# Nanobody substitutions against a Paenibacillus DUF6916 protein

The target is a DUF6916 domain-containing protein from Paenibacillus.

Target sequence: MTEVQAYKNAVNGKFQVLGVEPLLELELVNVEDRGVSGGYESFTLVFRGPQTPFIPQQTIVLRHADLEDEAMLVVPIGQDASGYKYEAVFNRLAQL

Starting nanobody, numbered sequentially along the chain: QVQLQESGGGLVQAGGSLRLSCAASGSTGSIILMGWYRQAPGKEREQVAGIFIFGSTTYADSVKGRFTISRDNDTVYLQMNSLKPEDTAVYYCAAELQYPSLPLDIKTYWGQGTQVTVSS

Backbone model:
């Protein structure tokens, strides 16, 4: 699994949505790191995507040049003139 | 394993309000998102609203400004205002659970549904 610090280092980076034609990229605009509590690590990734296509709530696989591919549930949380914002929440067992 | 129990449905006149509740029980620590879906007879089930465990929300365009989702611990609520006959449906609570596994395992659990009927 990709560590939260690796995502923090990738803020403003482009993530390719796999399995979509033509090429669709999301920009990672924020990482909200909530740390470890009760044995769970929690953080939120905030992405920006274009007006078209819209991504409804679903699990997608994202690729970044410096990270392993990772599947995550993305949810559209807002829209403005430049496109859509999405969140992916991680709430996973903390690792050694 | 998560169980979801809906309540609060019923019959209401157009323009009225209802508040739905969904209580989650069992292994709720893996929940990342809870929400509401609805299905009218002969139609596909559609998303109505969702709320992440940290508070971000999403709504279908057809309910924006009229419906509000909120959460208190493992219970989610859907406040439905300015109800229209088109809102008549069975409303289902859903919870999305994130399990660490290979491959990634997002599990969806569903409630039994609660009927909402909006009369003219």
């Amino acid at each position: 699994m990709t560590e939260v610090q690796a995502y923090k280092n990738a803020v403003n980076g482009k993530f390719q949505v796999l399995g979509v034609e033509p090429l669709l990229e999301l920009e990672l605009v924020n990482v909200e790191d909530r740390g470890v509590s009760g044995g769970y690590e929690s953080f939120t990734l905030v992405f920006r995507g274009p007006q078209t296509p819209f991504i409804p709530q679903q699990t997608i696989v994202l690729r970044h040049a410096d990270l392993e591919d990772e599947a995550m549930l993305v949810v559209p949380i807002g829209q403005d003139a430049s496109g859509y914002k999405y969140e992916a929440v991680f709430n996973r067992l903390a690792q050694l | 394993q998560v169980q979801l129990q809906e309540s609060g449905g019923g019959l209401v006149q157009a323009g009225g309000s209802l508040r739905l509740s969904c209580a989650a029980s069992g292994s709720t620590g893996s929940i990342i998102l809870m929400g509401w879906y609805r299905q009218a007879p002969g139609k596909e089930r559609e998303q109505v609203a969702g709320i992440f465990i940290f508070g971000s929300t999403t709504y279908a365009d057809s309910v924006k400004g009229r419906f509000t989702i909120s959460r208190d611990n493992d219970t989610v609520y859907l406040q439905m205002n300015s109800l229209k006959p088109e809102d008549t449906a069975v409303y289902y609570c859903a919870a999305e659970l994130q399990y660490p596994s290979l491959p990634l395992d997002i599990k969806t659990y569903w409630g039994q549904g609660t009927q909402v009927t909006v009369s003219s």

All structures and binding effects described here are predicted by computation rather than measured in a lab.

## Trial 1: p.Thr58Leu

Q: The nanobody's Thr58, in CDR2, rests against target Val75 and hydrogen bonds to the backbone of target Pro76. What does p.Thr58Leu do?

A: Predicted binding is essentially unchanged, so the starting design remains the parent, the best design so far. Leucine keeps the Val75 contact but loses the hydrogen bond, which suggests that this bond is dispensable.

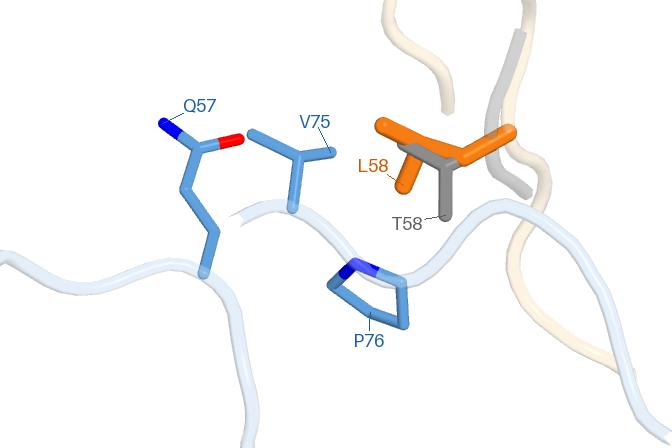
The p.Thr58Leu site near target Gln57, Val75 and Pro76, with the old side chain gray, the new one orange and target residues blue. Dashes in these pictures mark polar contacts in a single prediction; some don't hold up in repeat predictions, and the text doesn't count them.

## Trial 2: p.Phe54Ser

Q: Phe54 in CDR2 lies against target Arg34, Ser42 and Val89. How does p.Phe54Ser fare?

A: It brings a large predicted loss and is dropped. The variant has no reliable modelled pose. Small, polar serine probably cannot replace the broad surface that the ring lays across these strand residues.

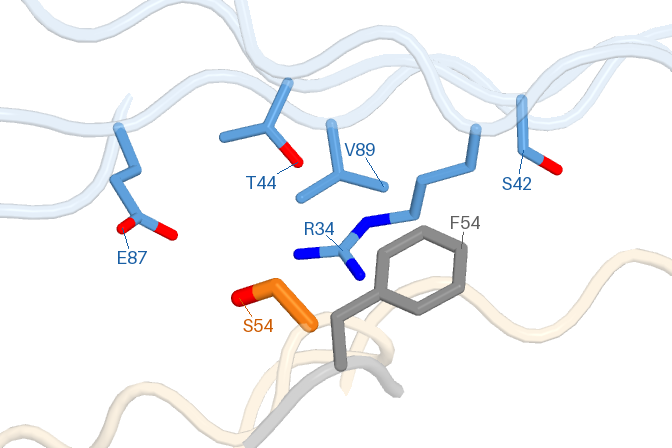
The p.Phe54Ser variant overlaid on the parent's pose, with target Arg34, Ser42 and Val89.

## Trial 3: p.Gly29Lys and p.Pro100Asp

Q: Gly29 in CDR1 makes a backbone hydrogen bond to target Asn91, while Pro100 in CDR3 only grazes target Leu93. What follows from p.Gly29Lys with p.Pro100Asp?

A: The pair is predicted to strengthen binding and becomes the parent. Lys29 keeps the backbone bond, and Asp100 lightly touches target Met1, Arg92 and Leu93. A negative charge near Arg92 may help, but this trial cannot separate the two substitutions.

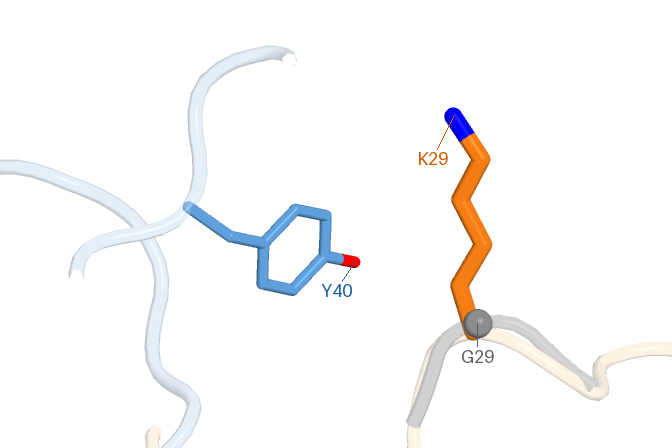
The p.Gly29Lys substitution beside target Tyr40.

## Trial 4: p.Phe54Lys and p.Asp100Glu

Q: Phe54 covers target Arg34, Ser42 and Val89, and Asp100 brushes target Met1, Arg92 and Leu93. What happens with p.Phe54Lys and p.Asp100Glu?

A: The variant ranks far lower and is set aside. Its placement on the target is uncertain. Lysine removes the ring and would bring a positive charge near Arg34, a plausible cause, though Glu100 may contribute.

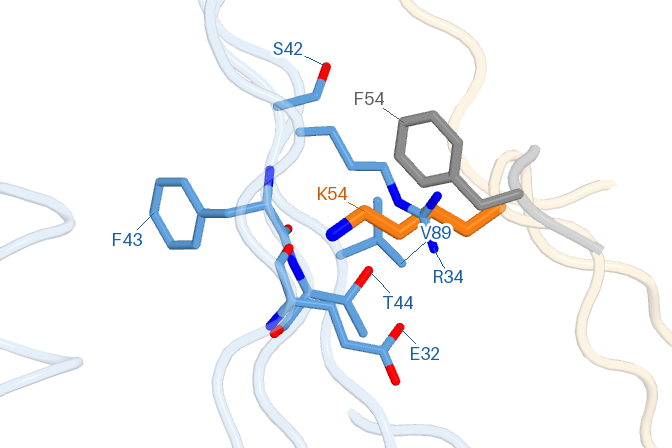
The p.Phe54Lys site overlaid on the parent's pose, with target Arg34, Ser42, Thr44 and Val89.

## Trial 5: p.Leu104Val

Q: Leu104 in CDR3 contacts target Ala71 and Met72. What is the effect of p.Leu104Val?

A: This is a predicted gain, and Val104 is carried forward. The shorter side chain only skims target Met1, Glu70 and Ala71, while the nanobody's Leu33 gains contact with target Leu73. Less bulk may let the loops settle differently, although the contacts alone do not establish that.

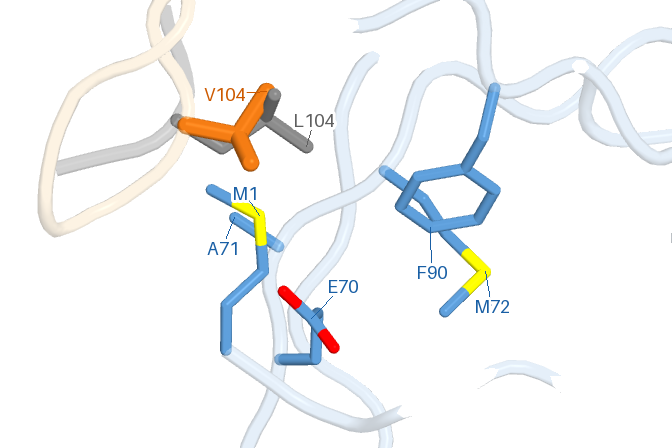
The p.Leu104Val substitution with target Met1, Glu70, Ala71 and Met72.

## Trial 6: p.Phe52Tyr

Q: Phe52 in CDR2 sits against target Val75, Glu87 and Val89. How does p.Phe52Tyr, which adds a hydroxyl, compare?

A: It is predicted to weaken binding sharply, and the parent stays. Tyrosine retains those contacts and even adds a hydrogen bond to the Glu87 backbone. Extra length and polarity between two valines may cost more than that bond returns.

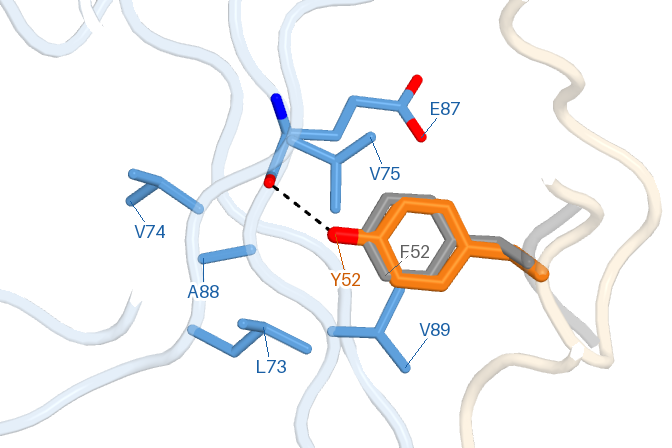
The p.Phe52Tyr substitution with target Val75, Glu87 and Val89.

## Trial 7: p.Leu33Tyr and p.Ile53Val

Q: Leu33 in CDR1 touches target Gln57 and Leu73, and Ile53 in CDR2 leans on target Val89 and Asn91. Where do p.Leu33Tyr and p.Ile53Val leave the design?

A: It is far inferior by the score, so neither is kept. Tyr33 retains its neighbors, reaches target Val75 and hydrogen bonds to Gln57, whereas Val53 makes only slight contact with Val89. Lost packing at position 53 or crowding at position 33 could be responsible.

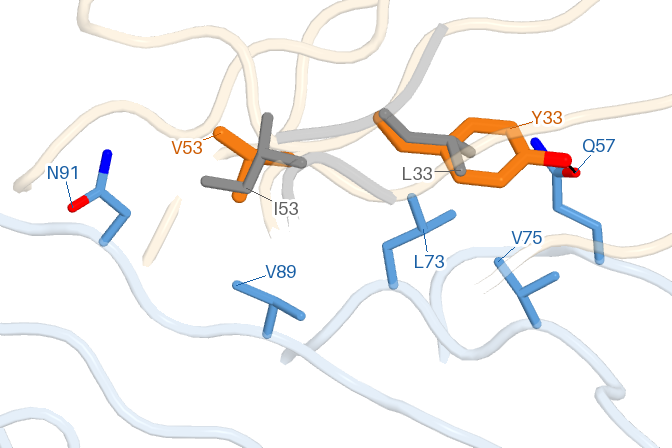
The p.Leu33Tyr and p.Ile53Val substitutions with target Gln57, Leu73, Val75, Val89 and Asn91.

## Trial 8: p.Leu33Arg and p.Phe54Tyr

Q: Leu33 meets target Gln57 and Leu73, while Phe54 spans target Arg34, Ser42 and Val89. What comes of p.Leu33Arg plus p.Phe54Tyr?

A: A large predicted loss rules the pair out, and no dependable pose emerges. Both substitutions put polar groups where nonpolar side chains sat, which may disrupt packing. Since Arg33 comes along, the result cannot show whether tyrosine alone is tolerated at position 54.

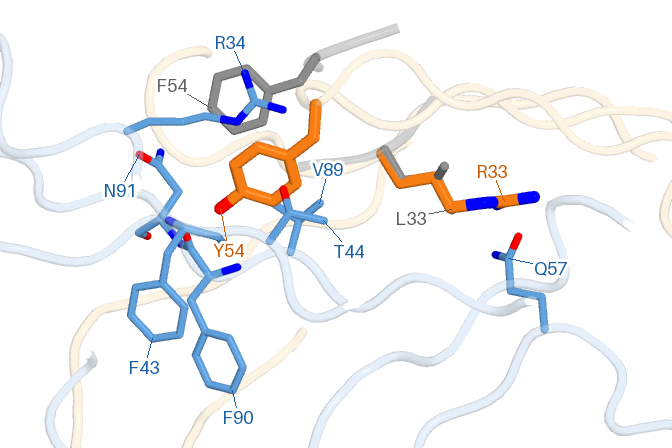
The p.Leu33Arg and p.Phe54Tyr variant overlaid on the parent's pose, with target Arg34, Gln57, Val89 and Asn91.

## Trial 9: p.Leu102Gly and p.Ile106Ser

Q: In CDR3, Leu102 grazes target Met1 and Ile106 presses on target Leu73. What do p.Leu102Gly and p.Ile106Ser do together?

A: They are predicted to diminish binding greatly and are discarded. Gly102 has no persistent target contact, and Ser106 leaves Leu73, just brushing target Thr59. Losing the nonpolar contact with Leu73 is a likely cause, though glycine could also loosen the loop.

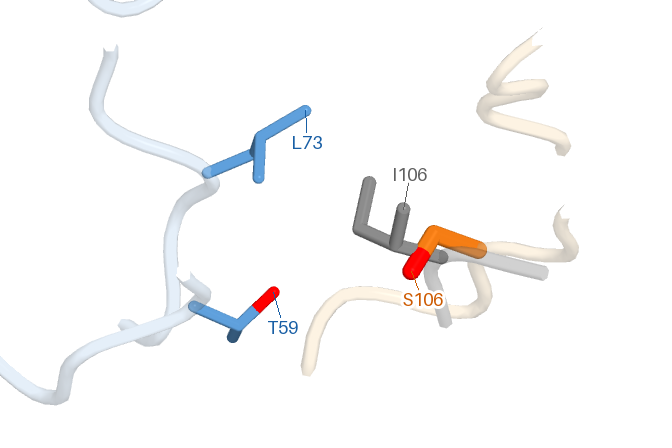
The p.Ile106Ser substitution with target Thr59 and Leu73.

## Trial 10: p.Phe52Leu

Q: Phe52 still lies against target Val75, Glu87 and Val89. How does the design respond to p.Phe52Leu?

A: The substitution is predicted to boost binding, making this the new parent. Leucine touches the same residues, so the contacts do not explain the gain. Taken with the tyrosine result, it suggests that a compact, nonpolar side chain fits between the valines better than a ring.

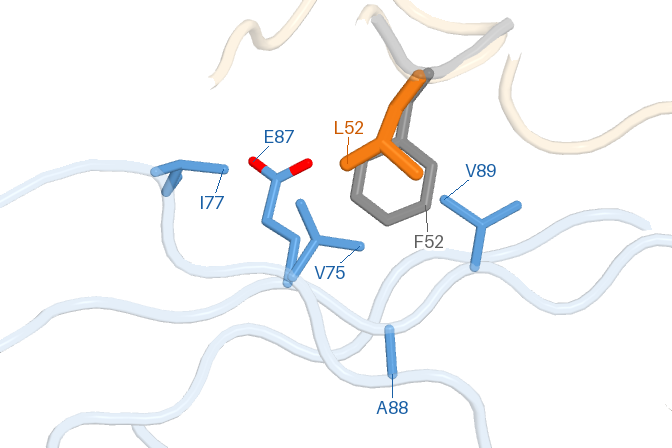
The p.Phe52Leu substitution with target Val75, Glu87 and Val89.

## Trial 11: p.Glu96Asn

Q: Glu96 in CDR3 rests on target Leu73. What changes with p.Glu96Asn?

A: The variant ranks about level with the parent, which is retained. Asparagine is shorter and uncharged yet still reaches Leu73. The negative charge appears unnecessary, as might be expected beside a nonpolar partner.

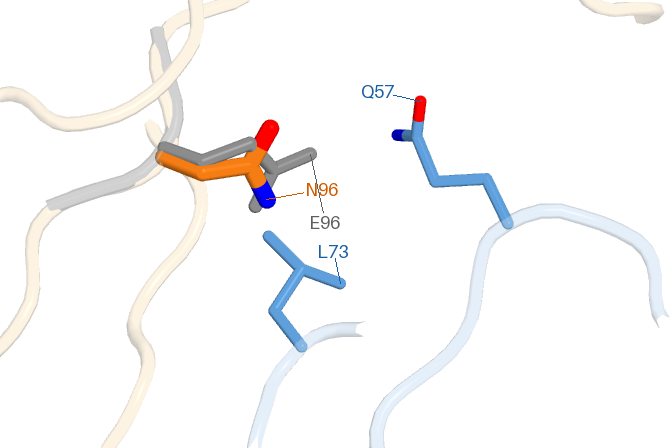
The p.Glu96Asn substitution with target Gln57 and Leu73.

## Trial 12: p.Lys29Thr

Q: Lys29 in CDR1 hydrogen bonds through its backbone to target Asn91. What is the outcome of p.Lys29Thr?

A: There is little predicted difference, and Lys29 stays. Threonine makes the same bond, as glycine did, so this contact seems indifferent to the side chain. Lysine's charge therefore looks an unlikely source of the gain in trial 3.

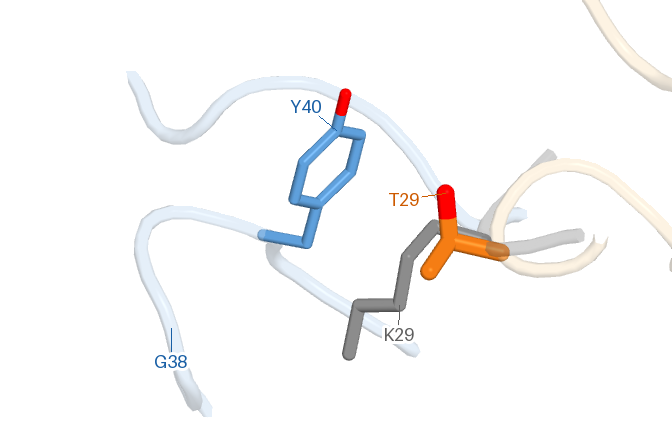
The p.Lys29Thr substitution near target Gly38 and Tyr40.

## Trial 13: p.Thr58Tyr

Q: Thr58 contacts target Val75 and bonds to the backbone of target Pro76. How does p.Thr58Tyr rank?

A: It ranks lower and is not adopted. Tyr58 keeps Val75 and trades the Pro76 bond for one to target Gln57, which also gains a hydrogen bond from the nanobody's Glu96. Leucine lost the Pro76 bond without penalty, so the ring's bulk is the likelier problem.

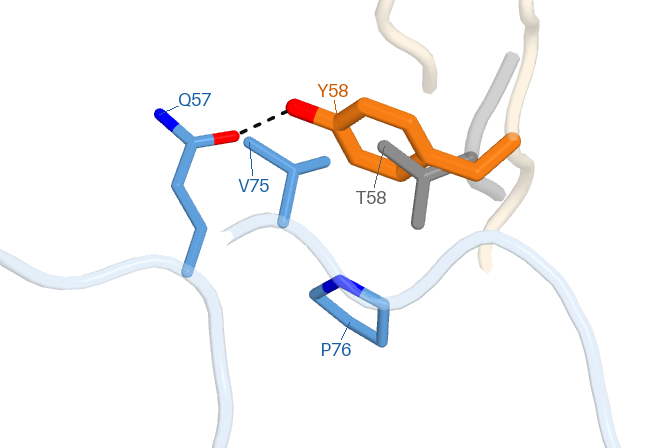
The p.Thr58Tyr substitution with target Gln57, Val75 and Pro76.

## Trial 14: p.Leu52Phe and p.Ile106Pro

Q: Leu52 touches target Val75, Glu87 and Val89, and Ile106 sits on target Leu73. What results from p.Leu52Phe with p.Ile106Pro?

A: The predicted loss is large, and the parent stands. Phe52 keeps the same neighbors, but Pro106 gives up Leu73 and only skims target Thr59. The nanobody's Gln98 also loses its hydrogen bond to the Val89 backbone. Restoring phenylalanine undoes an earlier gain, and proline probably adds to the cost by removing packing and reshaping CDR3.

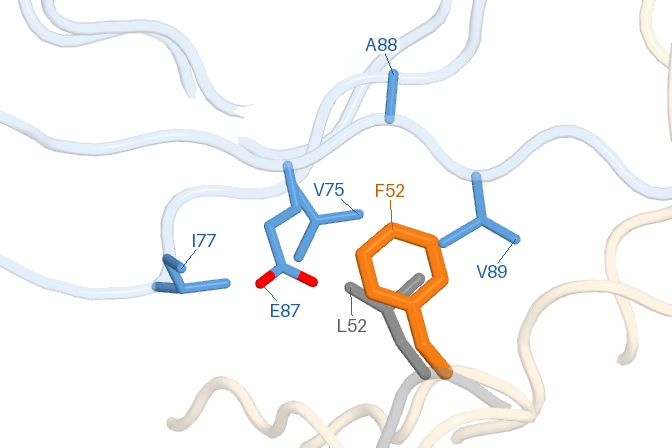
The p.Leu52Phe substitution with target Val75, Glu87 and Val89.

## Trial 15: p.Ile53Glu

Q: Ile53 lies against target Val89 and Asn91. What does p.Ile53Glu bring?

A: It is predicted to weaken binding severely and is left behind. No trustworthy pose is found. A charged carboxylate is probably a poor partner for Val89, and the earlier valine variant is also consistent with a need for ample nonpolar contact here.

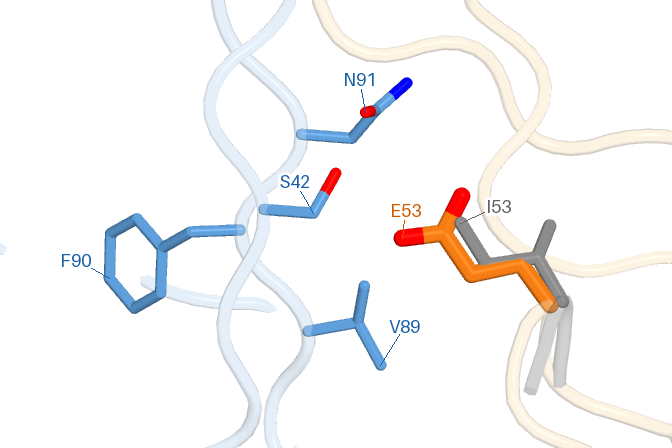
The p.Ile53Glu variant overlaid on the parent's pose, with target Ser42, Val89 and Asn91.

## Trial 16: p.Glu96Gln and p.Leu102Val

Q: Glu96 contacts target Leu73, and Leu102 now rests on target Met1. How do p.Glu96Gln and p.Leu102Val fare?

A: Predicted binding holds roughly steady, so the parent is kept. Gln96 stays on Leu73, while Val102 makes no lasting contact. Unless the effects cancel, neither the charge at position 96 nor the contact with Met1 matters much.

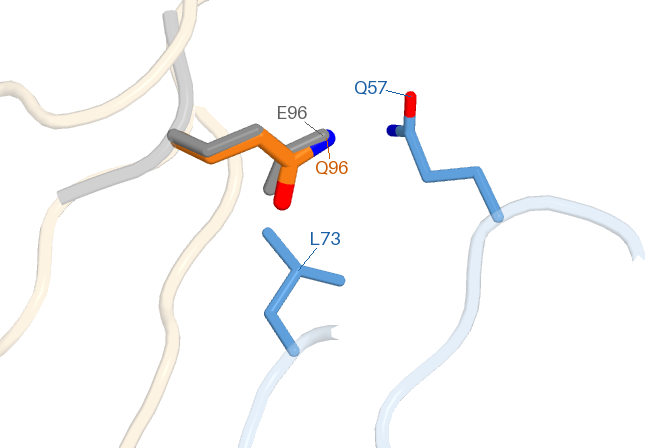
The p.Glu96Gln substitution with target Gln57 and Leu73.

## The final design

The best design, from trial 10, carries p.Gly29Lys, p.Phe52Leu, p.Pro100Asp and p.Leu104Val. It ranks far higher than the start, and its interface is predicted with confidence.

Final sequence: QVQLQESGGGLVQAGGSLRLSCAASGSTKSIILMGWYRQAPGKEREQVAGILIFGSTTYADSVKGRFTISRDNDTVYLQMNSLKPEDTAVYYCAAELQYDSLPVDIKTYWGQGTQVTVSS

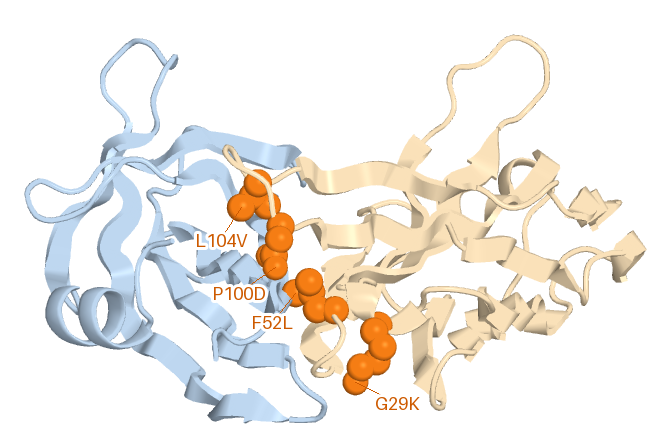
The final complex, with the target pale blue, the nanobody pale orange and side chains that differ from the start as orange spheres.

## What this target wants from a binder

The predictions favor nonpolar side chains covering the target's strands at Leu73, Val75 and Val89. In the nanobody's CDR2, that means compact leucine at position 52, isoleucine at 53 and phenylalanine at 54. Ile32, Leu33 and Ile106 extend the cover, although Ile32 is untested and the other two were changed only in pairs. Valine is preferred to leucine at position 104.

Modelled hydrogen bonds accompany this packing, from the nanobody's Lys29 and Gln98 to target Asn91, Gln98 to Val89, Ser56 to Glu87 and framework Gln47 to Gln57. In the final model, Asp100 lies against target Arg92 and bonds to the backbone of target Leu93. Nanobody positions 29 and 96 tolerate some variety, and 58 accepts threonine or leucine.

The predictions argue against charged or small polar residues at positions 53 and 54, against giving up Ile106's contact with target Leu73, and against tyrosine at 52 or 58. On this surface, a well-fitting nonpolar side chain appears to be worth more than an added hydrogen bond.